# Mutating an antibody Fv against a DUF971 protein

The target was a DUF971 domain-containing protein from Chitinibacteraceae.

Target sequence: MNPVQLELTPKVLRVSWADLRAEFSFPQLRAECRCTECQAAWLQGEKPDIQPGLVVRDITLIGYYAIQLHFSDGHERGIFPWDYLYKLAINH

Starting heavy (HC) and light (LC) chains, each numbered sequentially: VH: QVQLQESGPGLVKPSETLSLTCSISGVSRRLYRDSWIRQSPGKGLEWIGYIYSNRRTDYNPSLKSRLTISVDTSKNQFSLKITSVTAADTAVYYCASIILGEDLVGLYWGQGTPVTVSS VL: EIVLTQSPATLSVSPGGRASLSCRASQSIDFFLSWYQQKPGQAPRLVIYGVSNRFTDISPRFSGSRSGTDFNLTISRMQSGDFAVYFCQQELGGTATFGQGTKLEIK

All structures and binding changes described here were computed by a model, not measured.

1. The first variant changed HC Asn54 to His in CDR-H2, where the asparagine had packed against and hydrogen-bonded to target Asp58. It was predicted to bind more weakly than the starting design, which remained the template. No reliable pose emerged to explain why.

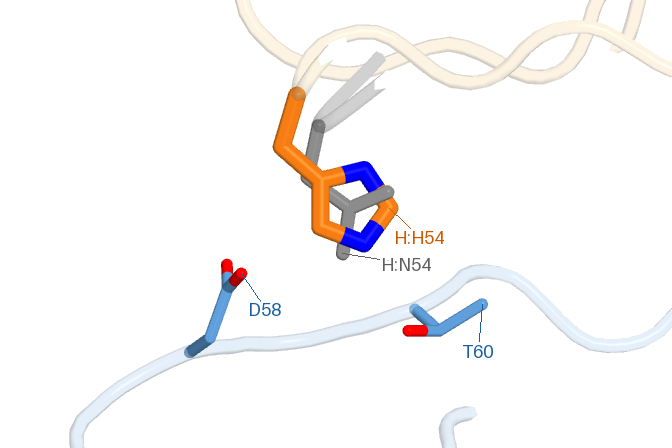
HC Asn54 to His near target Asp58 and Thr60, with the old side chain gray, the new one orange and target residues blue. These views use one predicted model apiece and draw its polar contacts as dashes; the description keeps to bonds found in a majority of the models.

2. LC Phe31 to Gly removed a CDR-L1 ring that had rested on target Tyr65 and Pro81. Predicted affinity was about the same. Glycine only grazed Tyr65, and hydrogen bonds from LC Tyr49 to target Asn2 and LC Glu91 to target Tyr65 disappeared, suggesting that these contacts contributed little here. The mutation was not kept.

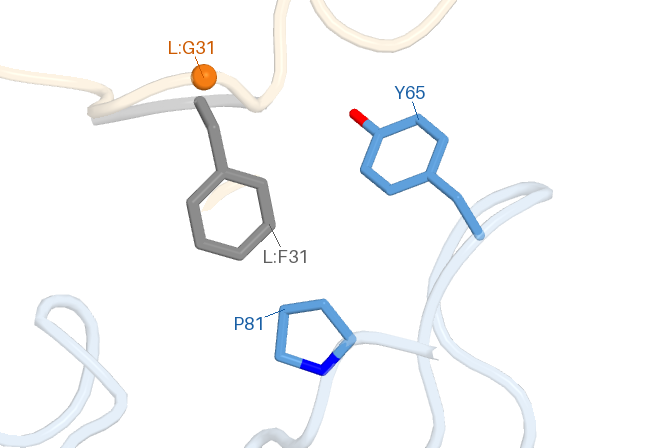
LC Phe31 to Gly near target Tyr65 and Pro81.

3. This variant combined HC Asp103 to Trp and HC Val105 to Phe in CDR-H3 with LC Asn53 to Tyr in CDR-L2. The aspartate had brushed target Pro3, Val4 and Gln5, the valine had packed against target Tyr64, and the asparagine had just reached target Asp83. Predicted affinity increased, and the variant became the template. HC Trp103 lay against target Val4 and Gln5, pairing backbones with Val4. HC Phe105 nestled among target Asn2, Pro3, Leu61, Tyr64 and Trp82, its backbone hydrogen-bonding to Tyr64, while LC Tyr53 hydrogen-bonded to target Asp83. The larger rings probably buried enough surface to outweigh the lost HC Arg30 hydrogen bond to target Leu6 and HC Leu107 packing against target Tyr64, though no single mutation could be credited.

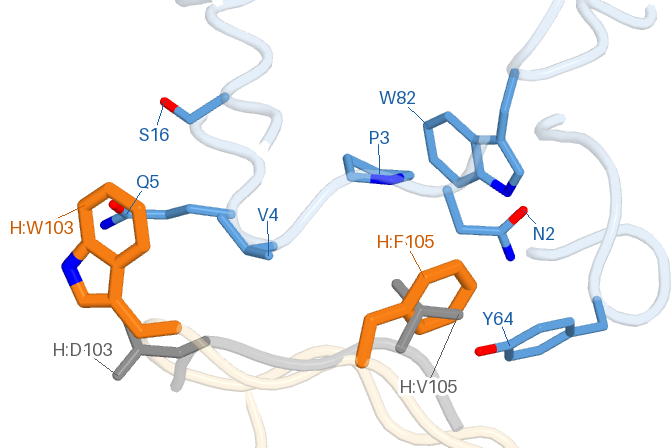
HC Val105 to Phe and Asp103 to Trp among target Asn2, Pro3, Val4, Gln5, Tyr64 and Trp82.

4. HC Asn54 to His was tried on the new template, where the asparagine still hydrogen-bonded to target Asp58. The predicted effect was positive, and the mutation was carried forward. Histidine packed against Asp58 and hydrogen-bonded to target Thr60 on the same strand. Given variant 1, its value apparently depended on the surrounding interface, perhaps on a better-anchored CDR-H3.

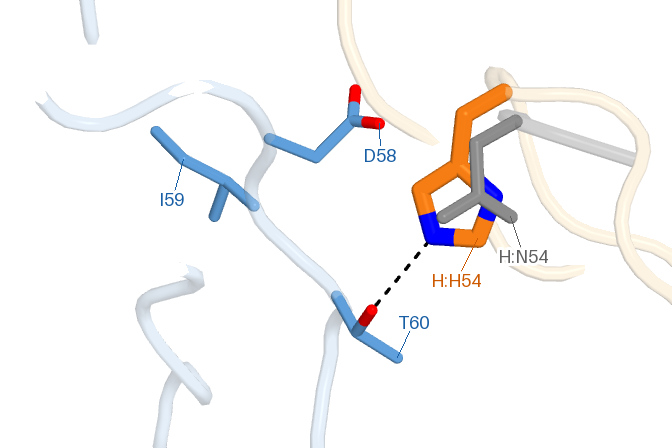
HC Asn54 to His near target Asp58, Ile59 and Thr60.

5. HC Gly101 to Val altered a CDR-H3 residue that had skimmed target Val4 and Gln5. The variant was predicted to bind far more weakly and was discarded. It could not be placed confidently on the target; possibly the loop needed a backbone shape that glycine adopts easily and branched valine resists.

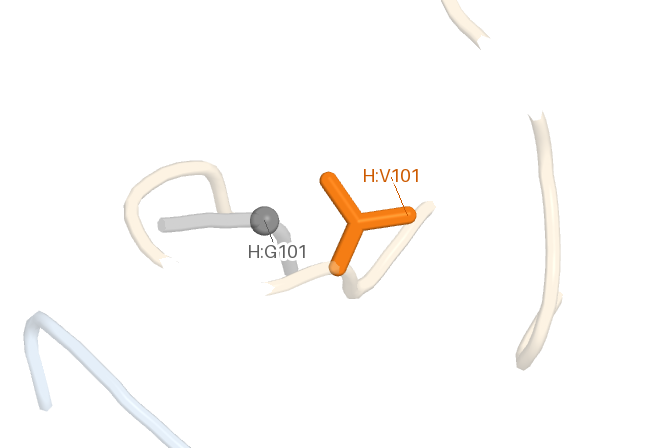
HC Gly101 to Val, with no target residue close enough to show.

6. LC Leu33 to Lys replaced a CDR-L1 residue in marginal contact with target Tyr65. The predicted effect was neutral, and the template stood. Lysine made no lasting target contact, consistent with a position contributing little to the interface.

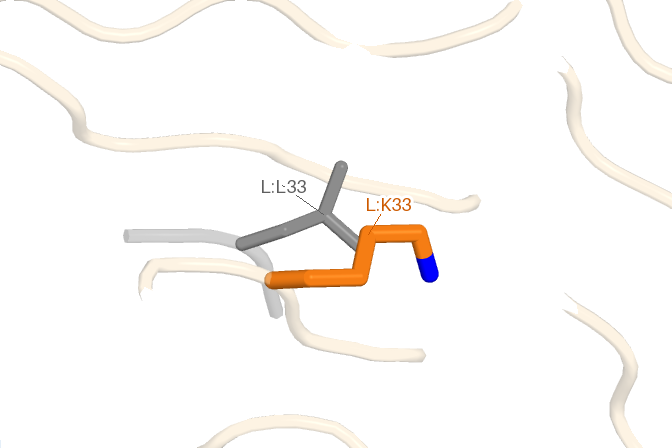
LC Leu33 to Lys, with no target residue close enough to show.

7. In CDR-H1, HC Arg30 to Leu changed a residue that had lightly touched target Leu6, Glu7 and Leu8. Predicted affinity decreased sharply, so arginine stayed. Leucine only grazed Leu6, and HC Trp103 lost its backbone hydrogen bond to target Val4. Arginine may have helped position CDR-H3 or offered a favorable charge near target Glu7.

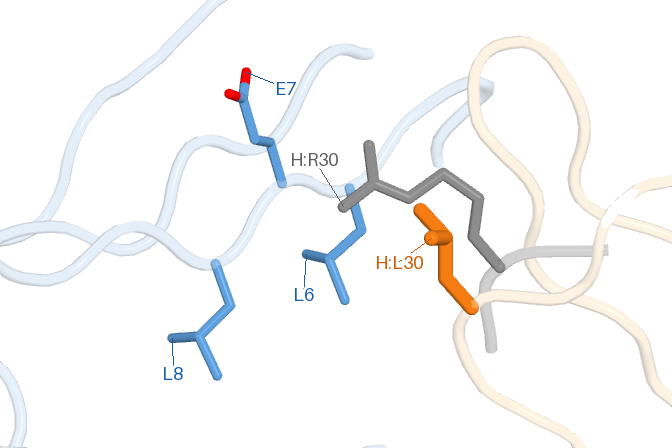
HC Arg30 to Leu near target Leu6, Glu7 and Leu8.

8. HC Gly106 to Ser added a side chain where CDR-H3 had brushed target Tyr64. It was predicted to impair binding severely and was dropped. Serine made the same faint contact, leaving the loss unexplained, although the loop may again have needed glycine's conformational freedom.

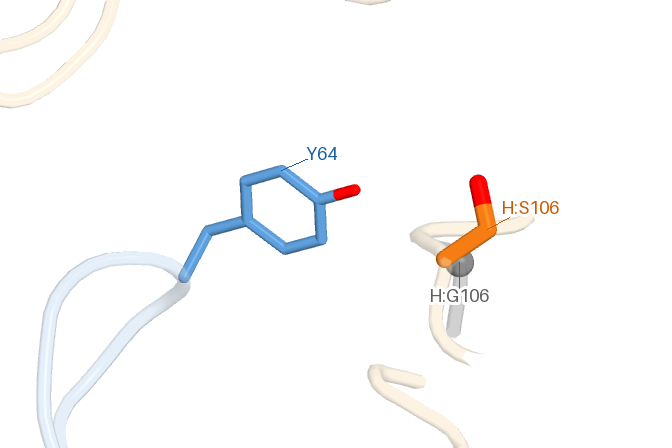
HC Gly106 to Ser beside target Tyr64.

9. HC Tyr52 to Phe (CDR-H2), LC Phe55 to Asn (CDR-L2) and LC Glu91 to Gln (CDR-L3) came together. The original residues had, respectively, packed against target Thr60, packed against target Tyr64 and hydrogen-bonded to target Tyr65. The predicted effect was strongly negative, and the template was retained. Losing the ring against Tyr64 was a plausible cause, but there was no dependable pose, and the three effects could not be separated.

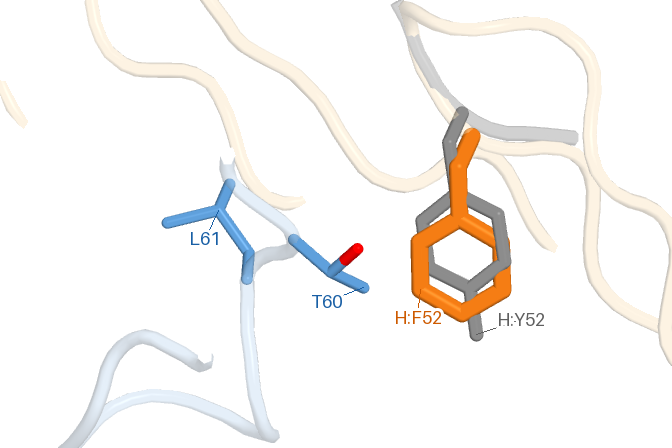
HC Tyr52 to Phe near target Thr60 and Leu61.

10. HC Tyr52 to Asn, LC Phe31 to Ile and LC Phe55 to Ile replaced rings that had lain on target Thr60, on Tyr65 and Pro81, and on Tyr64, respectively. This variant was predicted to bind much more weakly and was set aside. Its pose was uncertain. Since LC position 31 had earlier tolerated glycine, the other two mutations were the likelier causes.

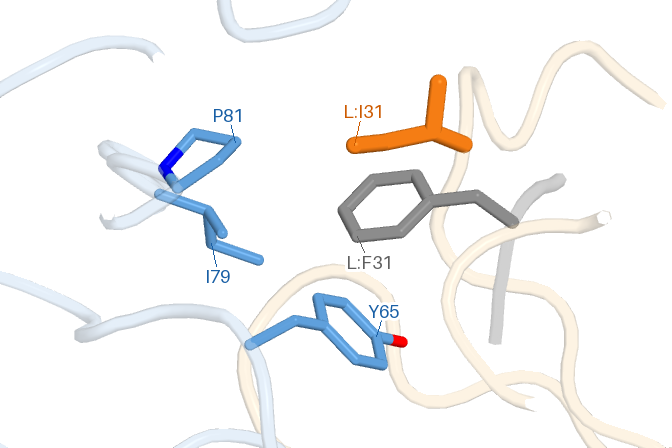
LC Phe31 to Ile near target Tyr65, Ile79 and Pro81.

11. HC Leu100 to Tyr enlarged a CDR-H3 side chain that had packed against target Gln5 and Leu6. Predicted affinity decreased greatly, and leucine was kept. Tyrosine still met Leu6 and HC Leu107 regained its packing against target Tyr64, but the backbone hydrogen bonds from HC Trp103 to target Val4 and HC Phe105 to target Tyr64 were lost. The bulkier ring probably displaced the loop.

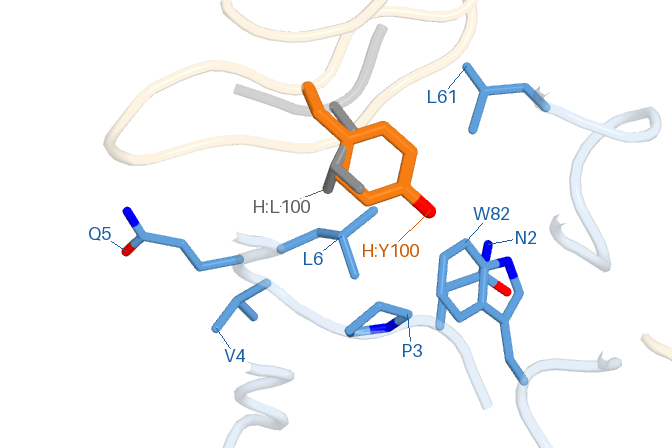
HC Leu100 to Tyr among target Val4, Gln5, Leu6, Leu61 and Trp82.

12. LC Tyr53 to Lys replaced the ring that had packed against and hydrogen-bonded to target Asp83, in a helix. The variant was predicted to bind more tightly and became the template. Lysine formed a salt bridge with Asp83, and HC Leu100 gained packing against target Trp82. A complementary charge apparently suited the carboxylate better than a neutral hydroxyl.

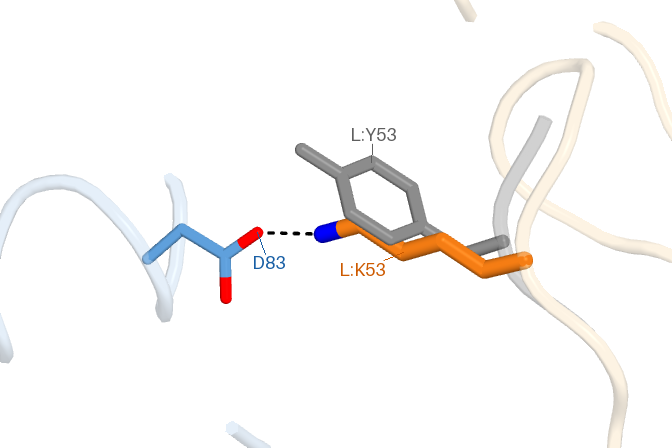
LC Tyr53 to Lys beside target Asp83.

13. HC Leu107 to Ala (CDR-H3) accompanied LC Phe32 to Leu (CDR-L1) and LC Lys53 to Tyr. The leucine had grazed target Tyr64, the phenylalanine had covered target Ile62 and Tyr65, and the lysine had paired with target Asp83. Predicted binding was essentially unchanged, and the template stood. LC Leu32 preserved the packing, while LC Tyr53 traded the salt bridge for a hydrogen bond and contact with target Tyr65. This may have offset the loss of LC Phe31 packing against target Pro81 and of hydrogen bonds from LC Ser34 and Glu91 to target Tyr65.

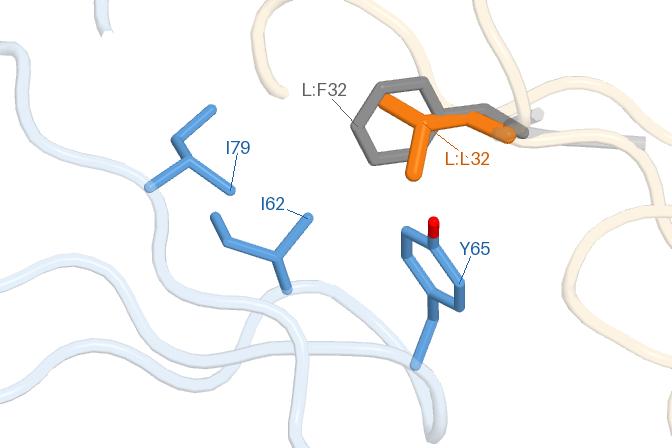
LC Phe32 to Leu near target Ile62, Tyr65 and Ile79.

14. HC Tyr52 to Phe was combined with HC Leu104 to Ile (CDR-H3) and LC Tyr49 to Leu (framework). These positions had, respectively, rested on target Thr60, paired backbones with target Val4, and packed against target Tyr64 and Tyr65. The set was predicted to impair binding greatly and was rejected. Those contacts all persisted, and only the LC Glu91 hydrogen bond to target Tyr65 vanished, a loss tolerated before. The contacts therefore did not explain the result.

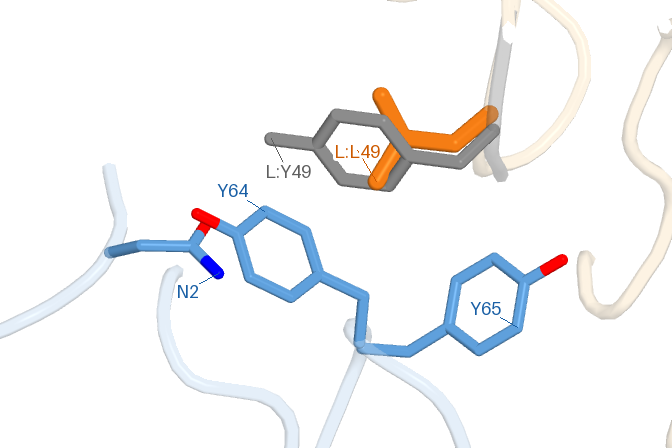
LC Tyr49 to Leu near target Asn2, Tyr64 and Tyr65.

15. HC Leu31 to Lys (CDR-H1) joined HC Leu100 to Tyr and HC Leu104 to Val. The first leucine had packed against target Ile59 and Leu61, the second against target Leu6 and Trp82, and the third had paired backbones with target Val4. Predicted affinity decreased steeply, and none was kept. HC Lys31 formed a salt bridge with target Asp58, and HC Tyr100 hydrogen-bonded to the target backbone at Leu6 and Glu7. However, HC His54 lost its contacts, and HC positions 103 and 104 no longer paired with target Val4. The new polar contacts apparently could not repay that disruption.

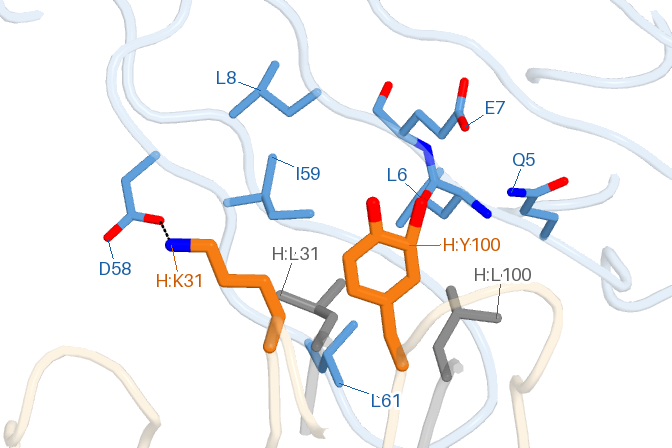
HC Leu100 to Tyr and Leu31 to Lys near target Leu6, Glu7, Asp58, Ile59 and Leu61.

The best design was variant 12, carrying HC Asn54 to His, Asp103 to Trp and Val105 to Phe, plus LC Asn53 to Lys. Its interface was modelled confidently, and it was predicted to bind far more tightly than the starting design.

Final sequence: VH: QVQLQESGPGLVKPSETLSLTCSISGVSRRLYRDSWIRQSPGKGLEWIGYIYSHRRTDYNPSLKSRLTISVDTSKNQFSLKITSVTAADTAVYYCASIILGEWLFGLYWGQGTPVTVSS VL: EIVLTQSPATLSVSPGGRASLSCRASQSIDFFLSWYQQKPGQAPRLVIYGVSKRFTDISPRFSGSRSGTDFNLTISRMQSGDFAVYFCQQELGGTATFGQGTKLEIK

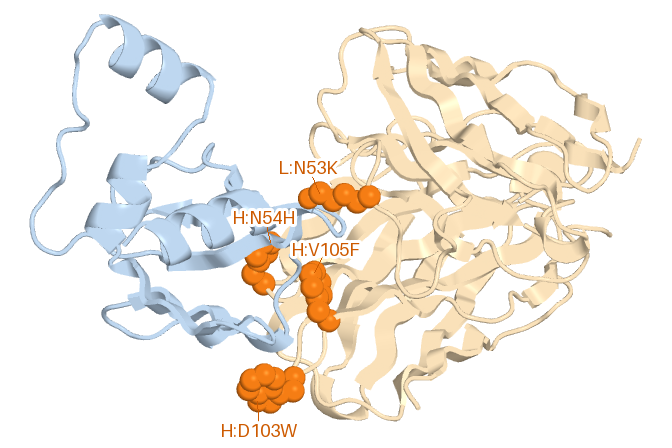
The final complex, with the target pale blue, the binder pale orange and the mutated side chains as orange spheres.

Against this target, the predictions favored a CDR-H3 that paired backbones with target Val4 and carried aromatics at HC 103 and 105, the latter reaching target Leu61, Tyr64 and Trp82. On that background they preferred histidine at HC 54 beside target Thr60, and lysine at LC 53 opposite target Asp83. HC Leu31, HC Tyr52, LC Tyr49 and LC Phe55 supplied hydrophobic or aromatic packing along target Ile59 to Tyr65 and seemed worth preserving, although they were changed only in combinations. LC positions 31 to 33 appeared more tolerant. The predictions disfavored replacing HC Gly101, Gly106 or Arg30, despite their faint contacts, and enlarging HC Leu100 to tyrosine.